Student: The target is a DUF3558 domain-containing protein from Nonomuraea.

Target sequence: MKGHIFSPIATITALLLLAACQEQTSPPVNTTPLPSVAAPPYICDYIPLGAVQLMTGIREPIVKGNFDLTVGKELDGKNYGTGGCWIYQPTGNKSKVLQISLSPAGSKQEVEWEISQGAKPLPEIIPGAIGHYSQDGSADNAQASAVLVHGLNEVIVDLIHGVKGRDNAADAAALMELIAPKLIPGATPTTEKTRD

Starting antibody Fv, numbered sequentially along each chain: VH: EVQLVESGGGLVQPGGSLRLSCAASGFDISSDYIHWVRQAPGKGLEWVARIRKLGSSIRYADSVKGRFTISADTSKNTAYLQMNSLRAEDTAVYYCSRQPWFGGNFLEVWGQGTLVTVSS VL: DIQMTQSPSSLSASVGDRVTITCRASQDIIIFLAWYQQKPGKAPKLLIYSAYILQSGVPSRFSGSRSGTDFTLTISSLQPEDFATYYCQQSYAGIYTFGQGTKVEIK

Predicted starting complex, target first:
Amino acid sequence: MKGHIFSPIATITALLLLAACQEQTSPPVNTTPLPSVAAPPYICDYIPLGAVQLMTGIREPIVKGNFDLTVGKELDGKNYGTGGCWIYQPTGNKSKVLQISLSPAGSKQEVEWEISQGAKPLPEIIPGAIGHYSQDGSADNAQASAVLVHGLNEVIVDLIHGVKGRDNAADAAALMELIAPKLIPGATPTTEKTRD
Amino acid sequence: EVQLVESGGGLVQPGGSLRLSCAASGFDISSDYIHWVRQAPGKGLEWVARIRKLGSSIRYADSVKGRFTISADTSKNTAYLQMNSLRAEDTAVYYCSRQPWFGGNFLEVWGQGTLVTVSS
Amino acid sequence: DIQMTQSPSSLSASVGDRVTITCRASQDIIIFLAWYQQKPGKAPKLLIYSAYILQSGVPSRFSGSRSGTDFTLTISSLQPEDFATYYCQQSYAGIYTFGQGTKVEIK
């Protein structure tokens, strides 16, 4: 018999290793897709809080900004708006994690250029709109952006610090789908009645 | 306060290389477009290149494509223009400028410029 | 590429004059036009973006307008500080082109 009787030590060591592994696990990442229908409560009047909580992992974000959907009518009788919504971590360095804009910067040709360079096309969320989205920058793929153009209006969703393990590009695209129909002045949703 | 400061200009021989820096303060360059615009002595403005790090969006003017490379280091909040195979016609004051990620396609904030002279 | 034809290349005017500068785009650029002012030895300064919108802090005597591919910068009553060179700039489709500039000089 070898002088190394590991039965008691091996059993204790195995139990300690299993317990240590179990105690070292992080909470599982919530991979629930964003909701398909916008619902209250809203931040910046147009952005569903529940979607923001899922895509950023932040329950109580710091929120700044607002939108003005009437600026185009007031300036030159045209349907465009302006504004932004900035979302920050509430603790730590309080860095910005998500930003949304509405601007009179719509260029169909710039959308087409970005798609030719590798951005994915968005579906036609609003009749006559075109857009793109992409996974950005990070080796961890926690960053993403989405851009939608309808007439003179450009909406940008920039996910600066998403949740690792989520599909951040899909989150940016899904948030765009939730907000663009109401955020773009004078827009009519592509369809509303027979959708599943 | 939002500021841009260019550096790295100087005298260089034709065929040489030079790297310009654009240091940003008062904002995070990662989501904005940073542009390079140049102005030859006594001449008008000429757009050179742009970068938006978020979204990996880069464009060049045809006159510099293949010779110049724009880049950004977000940890240093700084954009760069690497200029290779320099020619006499590249002699100019080089400005960097900020286009905000929203609000339209305009160059809102400009640095003071840095002079590049390409001469024997 | 899109060419911007700016006119005139220079003009002489007196304080109080109405000054009009035009840019014509070689193709439709929608509202993607900006106007800049540049004084000697200084960086350009944004005046107007999206063809119409006055940048914050710019005096209301400056205005922009568009008719098709023709864009106009108007200074309604020229002031001493307005003697400068003015540039239009198109930004359609992610490519940027400046007009050649208009120098506004004291008459």
């Amino acid at each position: 018999m070898k002088g190394h009787i590991f039965s008691p030590i091996a059993t204790i060591t195995a139990l300690l290793l299993l317990a240590a592994c179990q105690e070292q696990t992080s909470p599982p990442v919530n991979t629930t897709p964003l909701p398909s229908v916008a619902a209250p409560p809203y931040i910046c009047d147009y952005i569903p809080l529940g979607a923001v909580q899922l895509m950023t992992g932040i329950r109580e974000p710091i929120v700044k900004g607002n939108f003005d959907l009437t600026v185009g009518k007031e300036l030159d009788g045209k349907n465009y708006g302006t504004g932004g919504c900035w979302i920050y971590q509430p603790t730590g360095n309080k860095s910005k994690v998500l930003q949304i804009s509405l601007s009179p910067a719509g260029s169909k040709q710039e959308v087409e250029w970005e798609i030719s360079q590798g951005a994915k096309p968005l579906p036609e969320i609003i009749p006559g709109a075109i857009g793109h989205y992409s996974q950005d920058g990070s080796a961890d793929n926690a960053q993403a952006s989405a851009v939608l153009v309808h007439g003179l209006n450009e909406v940008i969703v920039d996910l600066i610090h998403g949740v690792k393990g989520r599909d951040n590009a899909a989150d940016a695209a899904a948030l765009m789908e939730l907000i663009a129909p109401k955020l773009i002045p004078g827009a009519t949703p592509t369809t509303e009645k027979t959708r599943d | 306060e939002v500021q841009l400061v260019e550096s790295g200009g100087g005298l260089v021989q034709p065929g040489g290389s030079l790297r310009l820096s654009c240091a940003a303060s008062g904002f995070d360059i990662s989501s904005d477009y940073i542009h390079w615009v140049r102005q030859a002595p006594g001449k008008g403005l000429e757009w050179v290149a742009r970068i938006r790090k978020l979204g990996s969006s880069i464009r060049y003017a045809d006159s510099v494509k293949g010779r110049f490379t724009i880049s950004a280091d977000t940890s240093k909040n700084t954009a760069y223009l690497q200029m290779n195979s320099l020619r006499a016609e590249d002699t100019a004051v080089y400005y960097c400028s900020r286009q905000p990620w929203f609000g339209g396609n305009f160059l809102e904030v400009w640095g003071q410029g840095t002079l590049v002279t390409v001469s024997s | 590429d899109i060419q911007m034809t700016q006119s005139p290349s220079s003009l002489s005017a007196s304080v109080g004059d109405r000054v009009t500068i035009t840019c014509r785009a070689s193709q439709d650029i929608i509202i993607f036009l900006a106007w800049y002012q540049q004084k000697p030895g200084k960086a350009p300064k944004l005046l107007i973006y999206s063809a119409y919108i006055l940048q914050s802090g710019v005096p209301s005597r400056f205005s922009g307008s568009r008719s098709g591919t023709d864009f106009t910068l108007t200074i309604s009553s020229l002031q001493p500080e307005d003697f400068a060179t003015y540039y239009c700039q198109q930004s359609y489709a992610g490519i940027y082109t400046f007009g050649q500039g208009t120098k506004v000089e004291i008459k």

Tutor: Every structure and binding effect here is predicted by computation, not measured.

Student: What does heavy Arg52→Asn do? The arginine, in CDR-H2, forms a salt bridge with target Asp158.

Tutor: It is expected to reduce affinity. Asparagine hydrogen-bonds to Asp158, but the pose shifts, and despite some new contacts, links to target Glu110 and Glu114 disappear. The charge pair probably helps anchor the loop.

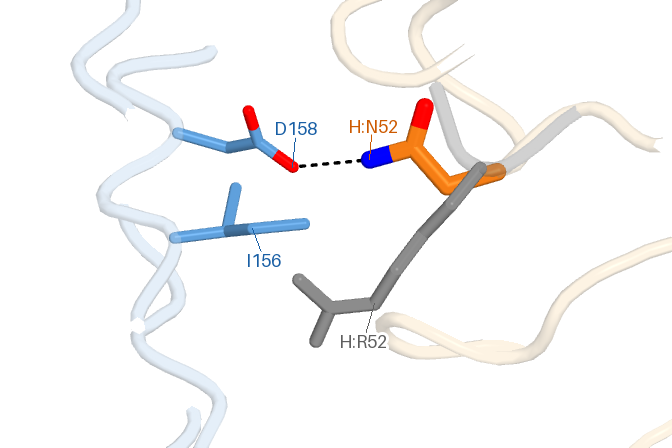
Heavy Arg52→Asn by target Ile156 and Asp158, with the old side chain gray (overlaid on the new pose), the new one orange and target residues blue. Each close-up shows one of several predicted models, with close polar atoms joined by dashes; the description keeps to bonds found in a majority of the models.

Student: And light Ser50→Leu, where the CDR-L2 serine has no stable contact?

Tutor: Computed binding holds level. Leucine reaches target Pro104, apparently to little benefit, so serine stays.

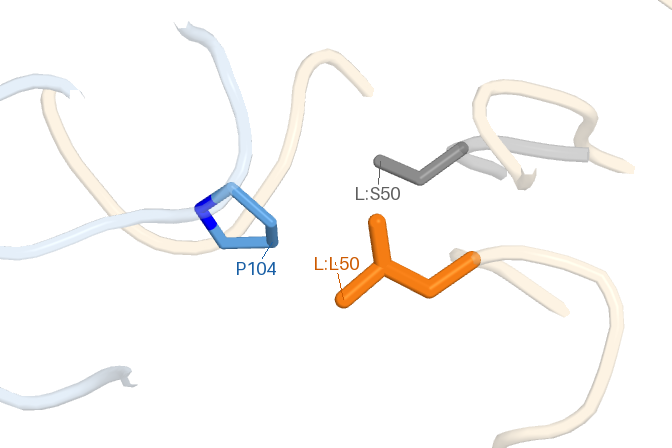
Light Ser50→Leu beside target Pro104.

Student: Heavy Leu54 rests against target Gln143 and Asp158. What about Leu54→Ser?

Tutor: That is predicted to bind worse. Serine hydrogen-bonds to Asp158, which seems a poor trade for leucine's packing.

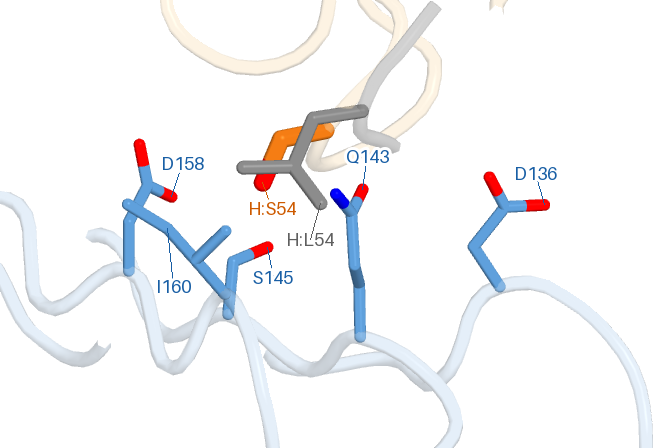
Heavy Leu54→Ser near target Gln143 and Asp158.

Student: And heavy Leu54→Tyr, from the same contacts?

Tutor: It scores below the baseline. The ring lies against target Gln143 and Ile160, but the pose moves and heavy Ser57 loses its hydrogen bond to target Glu114. This spot appears to suit a medium-sized hydrophobic residue.

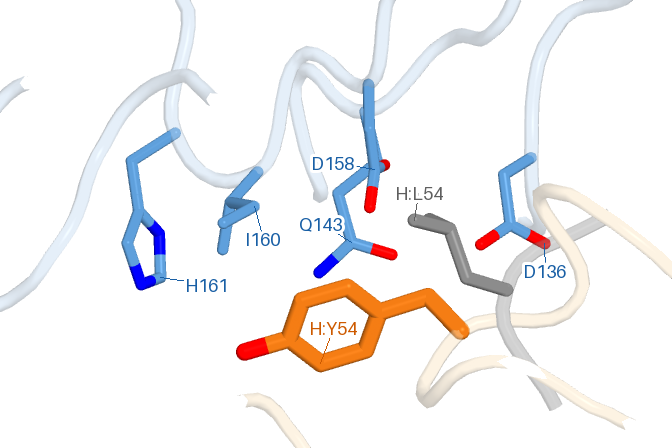
Heavy Leu54→Tyr near target Gln143, Asp158 and Ile160.

Student: Next is heavy Arg59→Leu + light Tyr52→Gln + light Gly94→Phe. The arginine leans on target Trp113, the tyrosine has no regular partner, and the glycine grazes target Glu110.

Tutor: Computed binding goes down. Phenylalanine meets target Gln109, glutamine finds no partner, and leucine only brushes Trp113. Losing arginine's contact may matter, but these changes can't be separated.

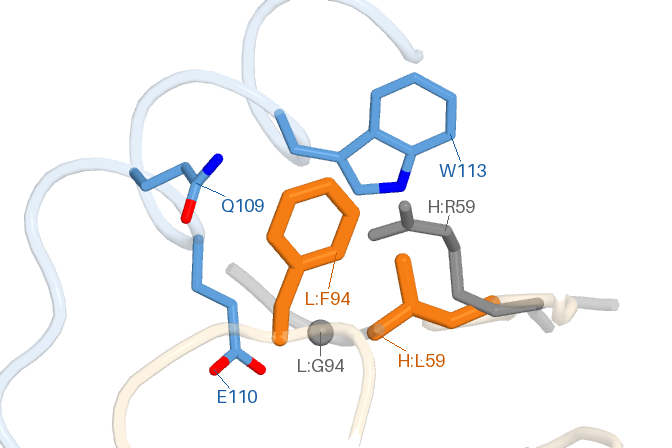
Light Gly94→Phe and heavy Arg59→Leu with target Gln109, Glu110 and Trp113.

Student: What about heavy Ser31→Thr + heavy Trp101→Val? The serine just reaches target Gln99, while the CDR-H3 tryptophan covers target Trp86, Gln99, Ile100, Ser101 and Ile156.

Tutor: The pair is predicted to bind better and becomes the baseline. Threonine nestles against target Ile160, while valine touches the strands only lightly. The contacts don't readily explain the gain; tryptophan may have been crowded, but neither change is tested alone.

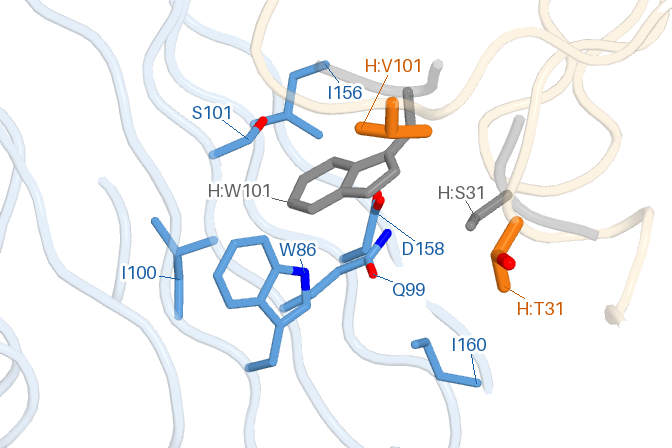
Heavy Trp101→Val and heavy Ser31→Thr with target Trp86, Gln99, Ile156 and Ile160.

Student: With heavy Thr31 against target Ile160, how does Thr31→Tyr fare?

Tutor: It is a poorer predicted binder. Tyrosine also contacts Ile160, so the extra bulk brings no new partner. A compact residue may simply fit better.

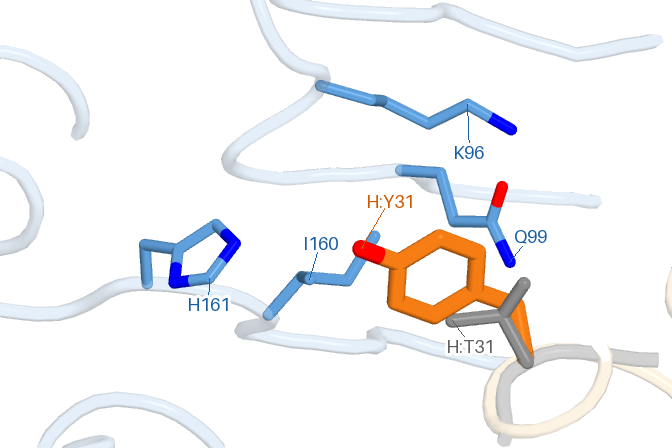
Heavy Thr31→Tyr near target Gln99 and Ile160.

Student: Light Ile30, in CDR-L1, touches target Leu152. What happens with Ile30→Asp?

Tutor: This is expected to enhance affinity, and it carries forward. Aspartate keeps the Leu152 contact and forms a salt bridge with target Lys78. Light Arg66 started out close to that lysine, so a negative charge may also ease their repulsion.

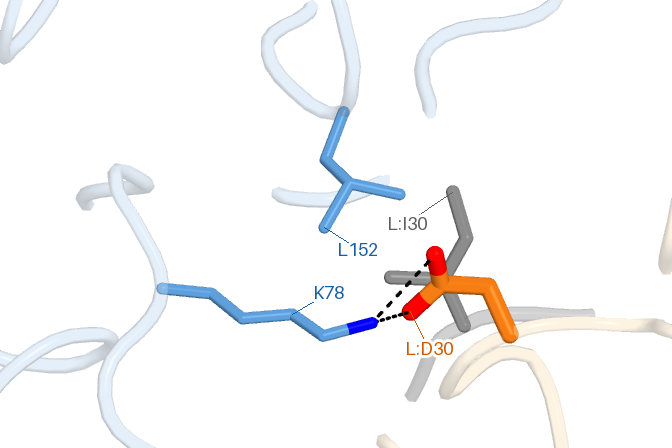
Light Ile30→Asp with target Lys78 and Leu152, the old binder overlaid on the new pose.

Student: And heavy Asn105→Arg? That CDR-H3 asparagine sits against target Ala105.

Tutor: Computed binding goes up, giving a new baseline. Arginine keeps that contact, hydrogen-bonds to Ala105's backbone and forms a salt bridge with target Glu154. Light Tyr92 also engages target Ser107. The longer reach plausibly helps, though the charge's share is unclear.

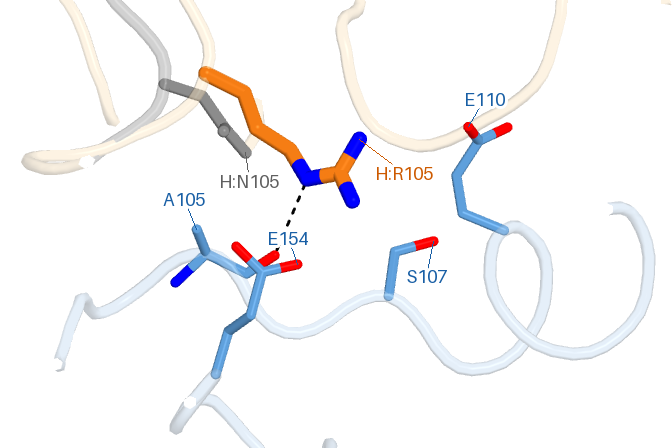
Heavy Asn105→Arg near target Ala105 and Glu154.

Student: Light Ser50 now skims target Pro104. What does Ser50→Thr do?

Tutor: It scores about even with the baseline, which stands. Threonine meets Pro104 more fully, but as with leucine, that seems to count for little.

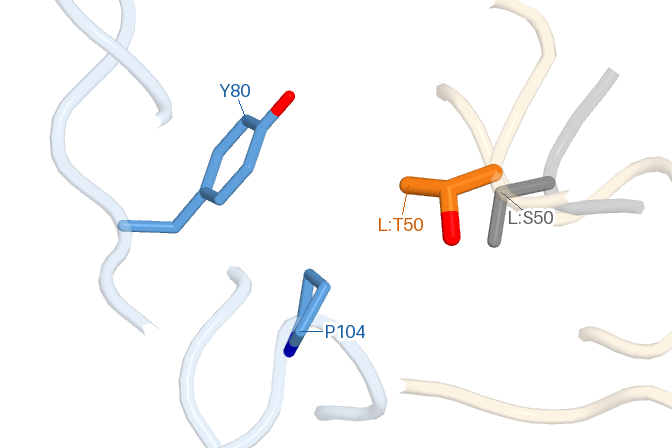
Light Ser50→Thr near target Tyr80 and Pro104.

Student: How about heavy Ser30→Gly + heavy Arg105→Trp? The serine brushes target Gln143, and the arginine holds target Ala105 and Glu154.

Tutor: Predicted binding is essentially unchanged, so neither is kept. Glycine makes no lasting contact. Tryptophan gives up the salt bridge, but retains the backbone hydrogen bond and lies against target Ala105 and Glu110. That suggests reach and hydrogen bonding can serve without charge, although the glycine clouds the comparison.

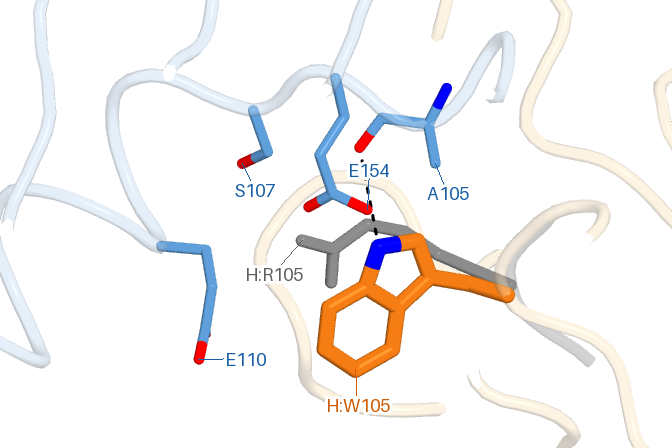
Heavy Arg105→Trp near target Ala105, Glu110 and Glu154.

Student: Then comes heavy Ser30→Leu + heavy Glu108→Asp + light Phe32→Leu. The serine grazes target Gln143, the glutamate has no consistent contact, and the phenylalanine covers target Ala105, Gly106 and Leu152.

Tutor: This variant scores above the baseline and replaces it. Heavy Leu30 settles against Gln143, while the aspartate stays unengaged. Light Leu32 keeps Ala105 and Leu152, and light Ile31 regains contact with target Tyr80. Snugger packing may be responsible, but no single change can take the credit.

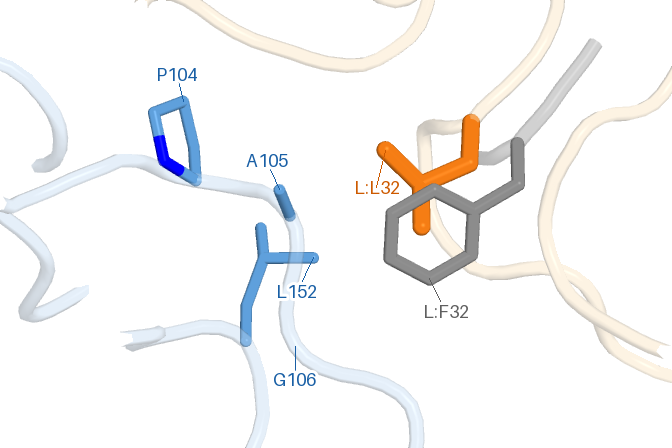
Light Phe32→Leu with target Ala105, Gly106 and Leu152.

Student: What of heavy Thr31→Ile + heavy Arg50→Lys + heavy Gly104→Leu? Threonine now hydrogen-bonds to target Gln99 and touches Ile160. Arginine bridges target Glu110 and Glu114, and glycine skims target Ser103 through Ala105.

Tutor: Together they are expected to reduce affinity. Leucine reaches target Pro104, but isoleucine keeps only Ile160 and lysine only Glu110. Heavy Arg59 also loses a salt bridge to Glu110. The lost polar contacts are a likely cause, though which matters most is unresolved.

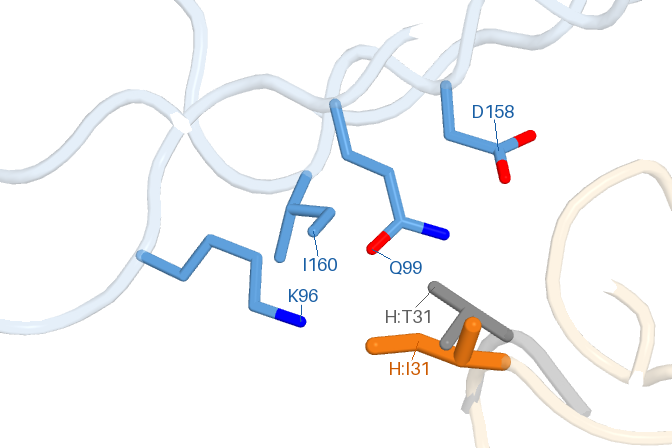
Heavy Thr31→Ile near target Gln99 and Ile160.

Student: And heavy Arg52→Met? The arginine now hydrogen-bonds to target Ser145 as well as pairing with Asp158.

Tutor: The variant is predicted to bind worse. Methionine finds no firm contact, and although heavy Lys53 picks up Asp158, neighboring packing against target Gln143 and Gln99 is lost. As with asparagine, removing arginine seems to unsettle the surrounding interface.

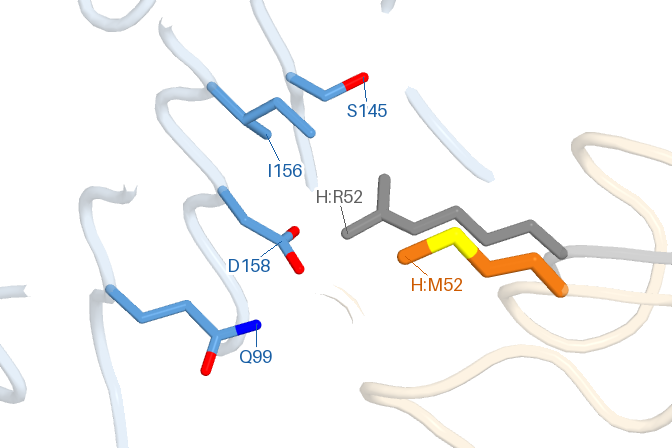
Heavy Arg52→Met near target Ser145 and Asp158.

Student: Which design comes out best overall?

Tutor: The one combining heavy Ser30→Leu + Ser31→Thr + Trp101→Val + Asn105→Arg + Glu108→Asp with light Ile30→Asp + Phe32→Leu. It is a far better predicted binder than the start, with a confidently modelled interface.

Its sequence is: VH: EVQLVESGGGLVQPGGSLRLSCAASGFDILTDYIHWVRQAPGKGLEWVARIRKLGSSIRYADSVKGRFTISADTSKNTAYLQMNSLRAEDTAVYYCSRQPVFGGRFLDVWGQGTLVTVSS VL: DIQMTQSPSSLSASVGDRVTITCRASQDIDILLAWYQQKPGKAPKLLIYSAYILQSGVPSRFSGSRSGTDFTLTISSLQPEDFATYYCQQSYAGIYTFGQGTKVEIK

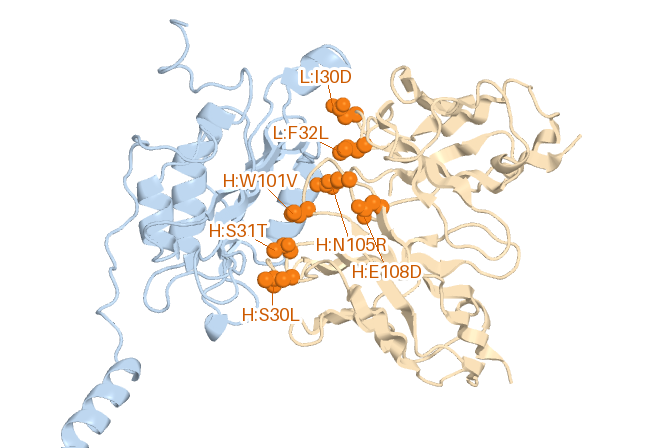
The whole final complex, with the target pale blue, the binder pale orange and side chains differing from the start as orange spheres.

Student: So what does this target want from a binder?

Tutor: The predictions favor complementary charges: heavy Arg52 at target Asp158, light Asp30 at target Lys78 and, less directly tested, heavy Arg50 and Arg59 at the helix bearing target Glu110 and Glu114. Heavy position 105 suits a long side chain that hydrogen-bonds to target Ala105's backbone.

They also favor moderately sized packing groups, most clearly heavy Leu54 near target Gln143, and compact heavy Thr31 by target Gln99 and Ile160. Heavy Leu30, heavy Val101 and light Leu32 fit that pattern, but only appear in combined changes. Heavy Phe102 rests on target Trp86 in both the starting and final designs, untested.

They argue against neutral replacements for heavy Arg52, tyrosine at heavy 31 or 54, and serine at heavy 54. Extra contact between light position 50 and target Pro104 brings no predicted gain.